Mutations in a nanobody designed against acylphosphatase

The target is acylphosphatase from Halorhodospira halophila: MTTTQEKTRCTISGRVQGVCFRAATQEQAVRLGVTGYARNLRDGRVEVLACGPPEAVAQLREWLHEGPPAATVESVACEPADDPAPAEFSVG

The starting binder is a nanobody, numbered sequentially along its chain: QLQLVESGGGLVQPGGSLRLSCEASGFILGIFSMGWYRQAPGKQRELVAFIRYGGTTNYADSVKGRFTISRDNAKNTVYLQMNSLRPEDTAIYYCAKLARVYYGGRIIEAKYWGKGTPVTVSS

The two are predicted to dock like this:
Amino acid sequence: MTTTQEKTRCTISGRVQGVCFRAATQEQAVRLGVTGYARNLRDGRVEVLACGPPEAVAQLREWLHEGPPAATVESVACEPADDPAPAEFSVG
Amino acid sequence: QLQLVESGGGLVQPGGSLRLSCEASGFILGIFSMGWYRQAPGKQRELVAFIRYGGTTNYADSVKGRFTISRDNAKNTVYLQMNSLRPEDTAIYYCAKLARVYYGGRIIEAKYWGKGTPVTVSS
Repeated sequence: MTTTQEKTRCTISGRVQGVCFRAATQEQAVRLGVTGYARNLRDGRVEVLACGPPEAVAQLREWLHEGPPAATVESVACEPADDPAPAEFSVG
Repeated sequence: QLQLVESGGGLVQPGGSLRLSCEASGFILGIFSMGWYRQAPGKQRELVAFIRYGGTTNYADSVKGRFTISRDNAKNTVYLQMNSLRPEDTAIYYCAKLARVYYGGRIIEAKYWGKGTPVTVSS
């Protein structure tokens, strides 16, 4: 059995735009070795793709419920993703 | 496996100091908010201090100016420096990994606890 990377897409609701959410997510992802992206959605939510070892992705998902100090996270909804795993974690 | 191990407690005279340590394993401590709680005999466990992932700290009014929470990400360890100790600080002190931390909006939830380290402040 080869090592399988987990790929998860999460949508974060709350006061999550304009509060450095994407930059803070990138910082945590780099510490964890998780690749993907964080981007603002037009409806005020943030979308995060997280790709990496299952334990690292789980830690990032847990952090998303807290977010940076200025944010108020109301919900985090995650689903499996089939996106190609990026080499880095970008902010869009 | 996720573990939090507290140390540094003991018996100390009023006005003395202690430094509590909490070493984490099984997760990267620096990406989460961490807290110290205490529970005196017959009392509810209460939050003493917490530190957010970005370094912002908060303290219970009863310990402001006397206690300092900090962490060392390289050692995966969080600390509580307790100065000017008083008999009412006598309690078992618990390190906690926090799950949800609002600030003014409330909801500070501990997800996982250490076993605690006892502190006795007595003449």

All structures and binding outcomes here are computed predictions, not assay measurements.

Is Y to D at binder position 103 expected to increase affinity for the target?

Prediction: No; no change is expected. Y103, in CDR3, has no consistent contact with the target, and aspartate only grazes target P69. So marginal a position may have little to gain or lose. The starting design remains the current lead.

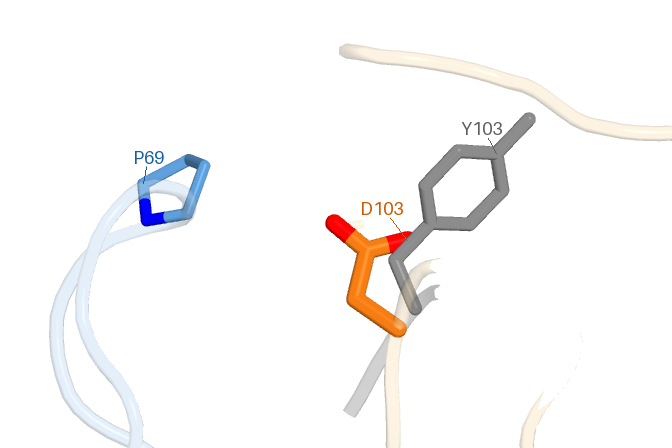
Y to D at position 103 near target P69, with the old side chain gray, the new one orange and target residues blue. The close-ups each come from a single predicted structure, whose polar contacts are dashed; the text follows the consensus of the predictions, so the two can differ.

Does I to L at position 31 leave the nanobody binding better or worse than the current lead?

Prediction: Worse. I31, in CDR1, rests against target Q28, R31, L32 and Q59 and makes a backbone hydrogen bond to target W63. With leucine, the binder cannot be placed reliably. The two side chains match in size, so branching may matter here.

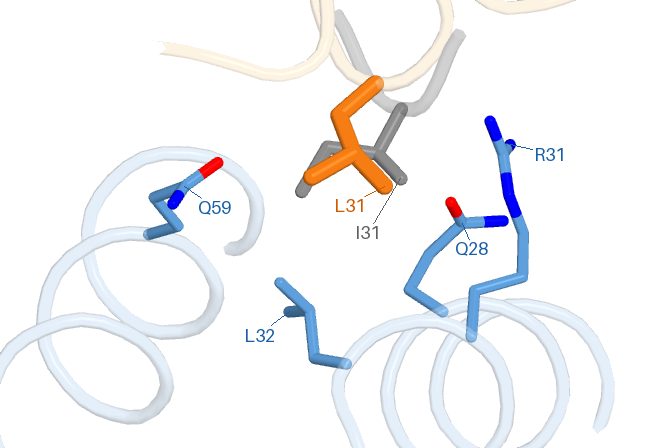
I to L at position 31, with target Q28, R31, L32 and Q59.

Would the variant with F to Y at position 32 be a stronger or a weaker candidate for binding?

Prediction: Weaker, it seems. The ring of F32, in CDR1, lies against target Q59, E62 and W63, whereas the variant's placement is uncertain. Tyrosine adds only a hydroxyl, which may lack room or a hydrogen-bonding partner.

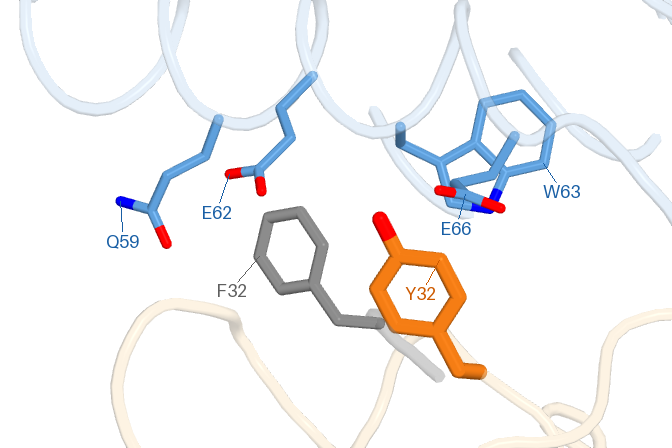
F to Y at position 32, with target Q59, E62, W63 and E66.

Is G to T at position 30 expected to raise the binder's affinity?

Prediction: No; a decrease is expected. G30, in CDR1, forms a backbone hydrogen bond with target R31, and the variant has no dependable pose. Glycine permits backbone angles that threonine resists, and the loop may rely on that freedom.

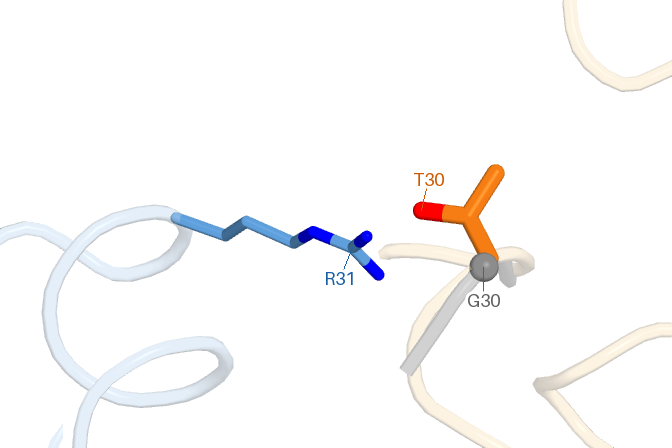
G to T at position 30, with target R31.

Does A to S at position 99 leave binding better or worse than in the current lead?

Prediction: Better. A99, in CDR3, makes no lasting contact, while serine just brushes target E66. Elsewhere, binder I31 gains a backbone hydrogen bond to target Q28 and loses its packing against target Q59. The serine's faint contact does not by itself explain the gain. This variant becomes the current lead.

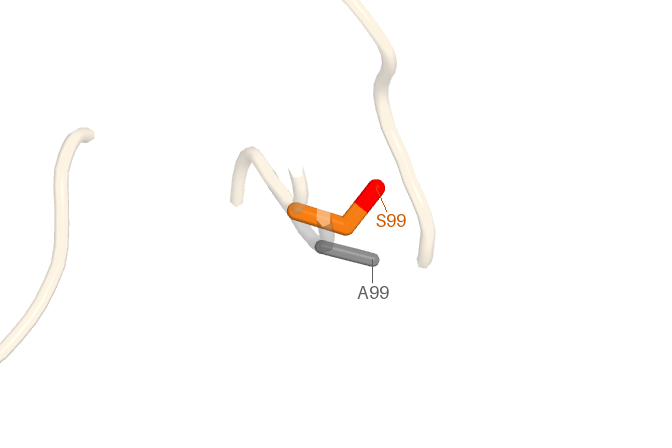
A to S at position 99, with no target residue near enough to draw.

Would V to I at position 101 make a stronger or a weaker candidate?

Prediction: Weaker, it seems. V101, in CDR3, only skims target E66, and with isoleucine the complex is no longer modelled with confidence. Such a light contact leaves it unclear why one more carbon hurts.

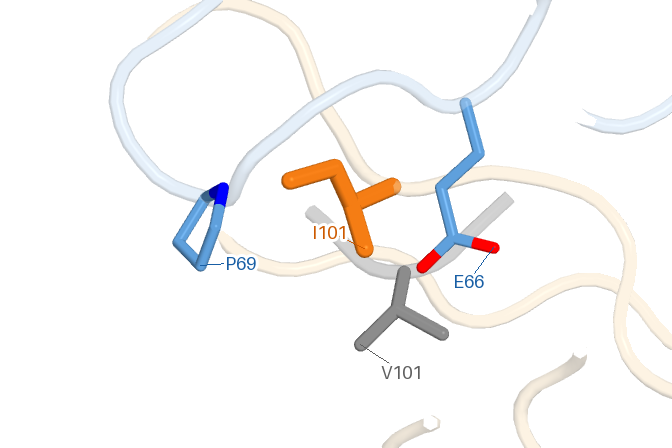
V to I at position 101, laid onto the earlier design's pose, with target E66 and P69.

Is I to M at position 31 expected to increase affinity?

Prediction: No; it should stay about the same. Methionine keeps isoleucine's packing against target Q28, R31, L32 and W63 and adds target Q59. The backbone hydrogen bond to target Q28 goes, but binder Y53 gains a hydrogen bond to that residue. A flexible, unbranched chain may adapt where leucine cannot. The current lead keeps I31.

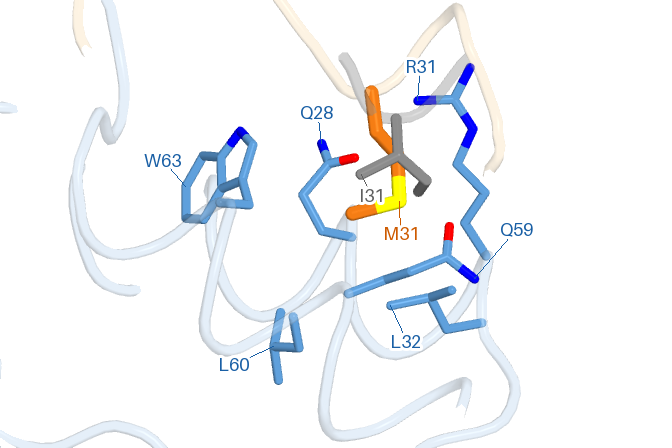
I to M at position 31, with target Q28, R31, L32, Q59, L60 and W63.

Does F to K at position 32 leave the nanobody binding better or worse?

Prediction: Far worse. The aromatic ring that covers target Q59, E62 and W63 gives way to a flexible, charged chain, and no reliable pose emerges. Lysine could in principle pair with target E62, but that apparently cannot replace the ring's packing.

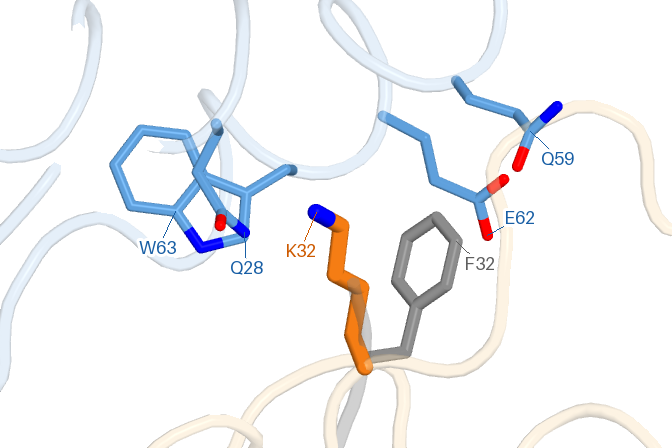
F to K at position 32, laid onto the earlier design's pose, with target Q28, Q59, E62 and W63.

Would the variant with Y to Q at position 53 be a stronger or a weaker candidate?

Prediction: Weaker, it seems. Y53, in CDR2, sits against target Q28, W63 and P68, and the glutamine variant has no well-defined placement. Tryptophan and proline both pack well with aromatic rings, and an amide is probably a poor substitute.

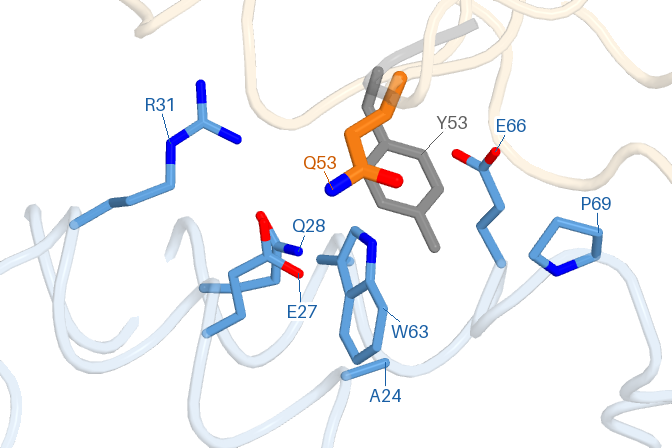
Y to Q at position 53, with target residues including Q28, W63 and E66.

Is S to R at position 33 expected to strengthen binding?

Prediction: No; weaker binding is expected. S33, in CDR1, hydrogen bonds to target E66, and arginine turns this into a salt bridge. Binder I28 gains packing against target L32, and binder Y53 gains hydrogen bonds to target E27 and Q28, but binder I31 loses its backbone bond to target Q28. Fitting in the long side chain may cost more than the new contacts return.

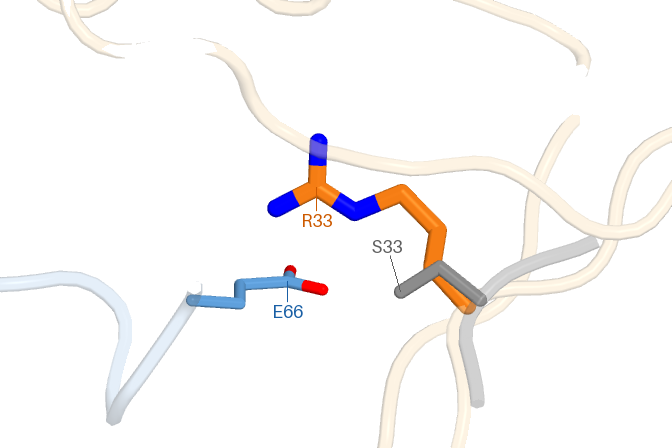
S to R at position 33, with target E66.

Does G to T at position 54 leave binding better or worse than in the current lead?

Prediction: Far better. G54, in CDR2, has no stable contact, whereas threonine packs against target P69. In the binder's CDR3, V101 now leans on target E66 and Y102 gains a hydrogen bond to the backbone of target V73. Threonine plausibly fills a gap beside the proline and helps the neighboring loop settle. This variant, which also carries S99, becomes the current lead.

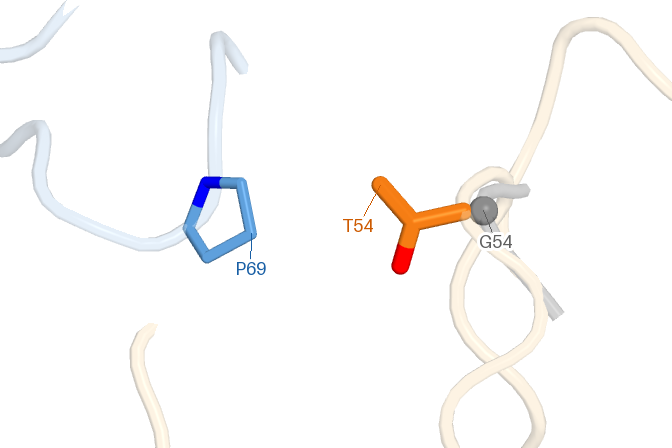
G to T at position 54, with target P69.

Would S to Y at position 33 make a stronger or a weaker candidate?

Prediction: Much weaker, it seems. Tyrosine trades serine's hydrogen bond to target E66 for packing against it. Binder I31 loses its backbone bond to target Q28, and binder R52 and Y53 lose their packing against target P69 and E66, respectively. New hydrogen bonds from binder R100 to the target backbone at E66 and P68, and packing of binder I28 against target L32, do not compensate. As with arginine, bulk is the likely problem.

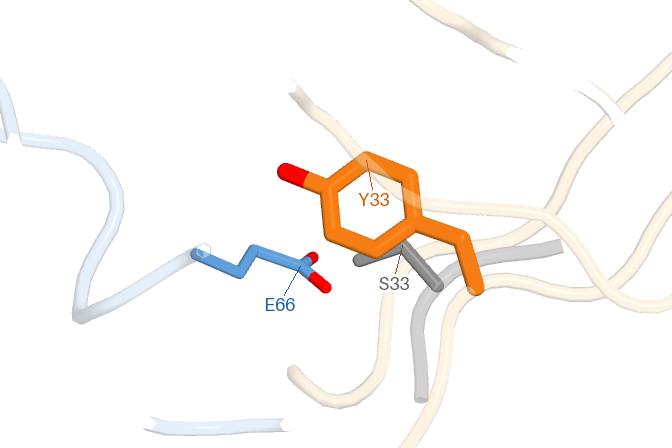
S to Y at position 33, with target E66.

Is L to K at position 98 expected to increase affinity?

Prediction: No; a large decrease is expected. L98, in CDR3, has no regular target contact, while lysine forms a salt bridge with target E66. Binder S33 loses its hydrogen bond to that glutamate, and binder I31 loses both its backbone bond and its packing with target Q28. Binder I28, I31 and S99 gain contacts with target L32, Q59 and E62, respectively. Lysine may displace S33, or leucine may be needed to support the loop.

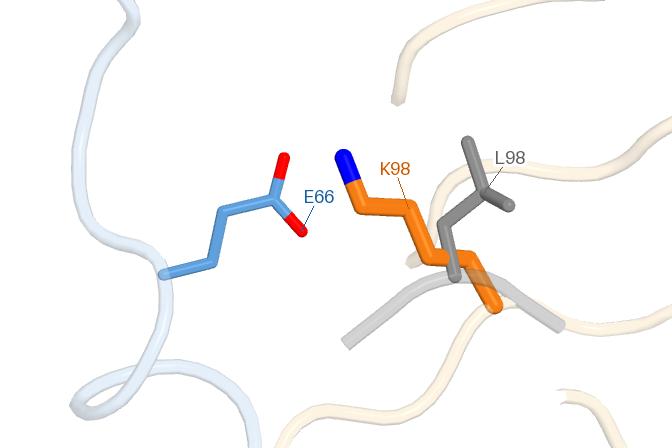
L to K at position 98, with target E66.

Does F to H at position 32 leave the nanobody binding better or worse?

Prediction: Far worse. Histidine retains phenylalanine's contact with target Q59 but not with E62 or W63. Binder F27 picks up target Q59, while binder Y53 loses target P68. Together with the tyrosine and lysine variants, this suggests that the site favors a fully nonpolar ring.

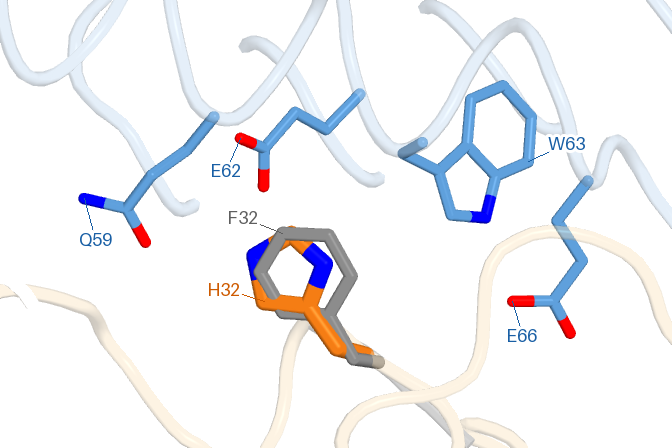
F to H at position 32, with target Q59, E62, W63 and E66.

Would the variant with Y to A at position 53 be a stronger or a weaker candidate?

Prediction: Much weaker, it seems. In the current lead, Y53 spans target Q28, W63, E66 and P68. Trimming it to a methyl group leaves no trustworthy pose. Glutamine also falls short here, so the broad ring probably serves as an anchor.

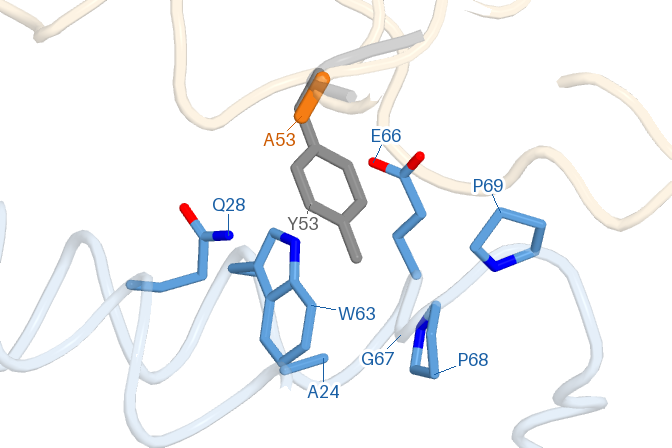
Y to A at position 53, with target residues including Q28, W63, E66 and P68.

Is Y to V at position 112 expected to raise affinity?

Prediction: No; no change is expected. Y112, in CDR3, makes only glancing contact with target E62, and valine has no persistent contact. The ring appears to contribute little in this setting. The current lead keeps Y112.

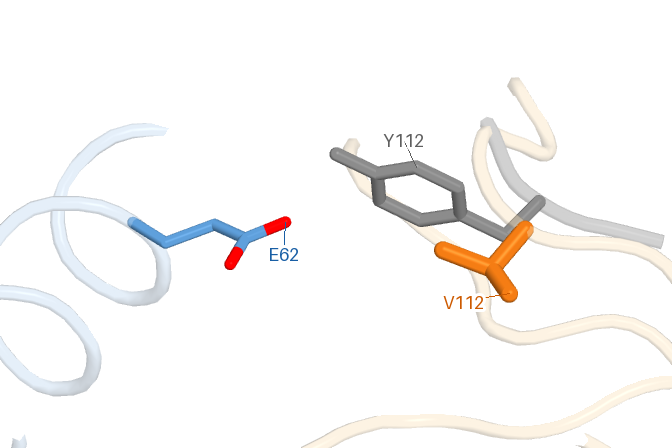
Y to V at position 112, with target E62.

Does K to R at position 97 leave binding better or worse than in the current lead?

Prediction: Better. At this CDR3 position, both residues form a salt bridge with target E62. With arginine, binder Y112 also hydrogen bonds to that glutamate. The broad guanidinium group may hold the carboxylate where several partners can reach it. This variant becomes the current lead.

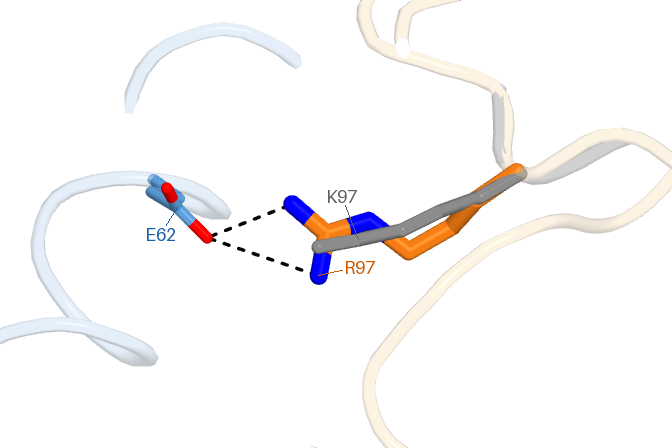
K to R at position 97, with target E62.

The best design overall combines A to S at position 99, G to T at position 54 and K to R at position 97. Its interface is modelled with confidence, and it is predicted to bind far better than the starting nanobody.

Its sequence is: QLQLVESGGGLVQPGGSLRLSCEASGFILGIFSMGWYRQAPGKQRELVAFIRYTGTTNYADSVKGRFTISRDNAKNTVYLQMNSLRPEDTAIYYCARLSRVYYGGRIIEAKYWGKGTPVTVSS

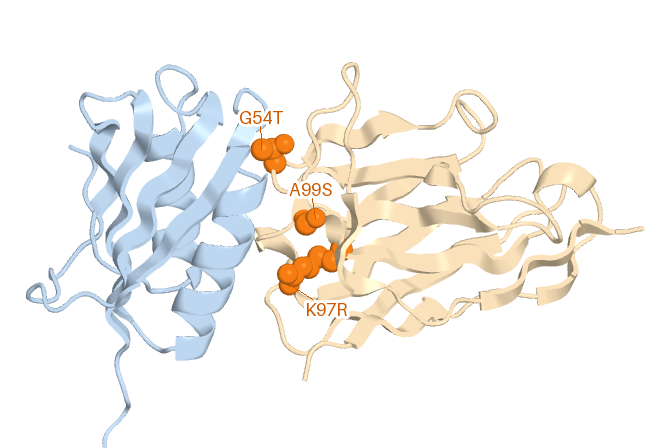
The whole final complex, with the target pale blue, the binder pale orange and the side chains that differ from the start as orange spheres.

Against this target, the predictions favor nonpolar and aromatic side chains on the helical surface around target Q28, L32, Q59 and W63. On the binder, that means phenylalanine at 32, tyrosine at 53, and isoleucine or methionine at 31, with glycine kept at 30. Along the target's P69 to V73 stretch, they favor threonine at binder position 54, while binder R52 also meets target P69 and binder Y102 meets target T72 and V73.

The two target glutamates appear to want different partners. Target E62 accepts a charged and polar cluster of binder R97, K111 and Y112. Target E66 does best with small serines nearby, at binder positions 33 and 99. The predictions argue against reaching for it with arginine at 33 or lysine at 98, even though salt bridges form. They also disfavor tyrosine at 33, leucine at 31, isoleucine at 101, and every replacement tried for the binder's rings at 32 and 53.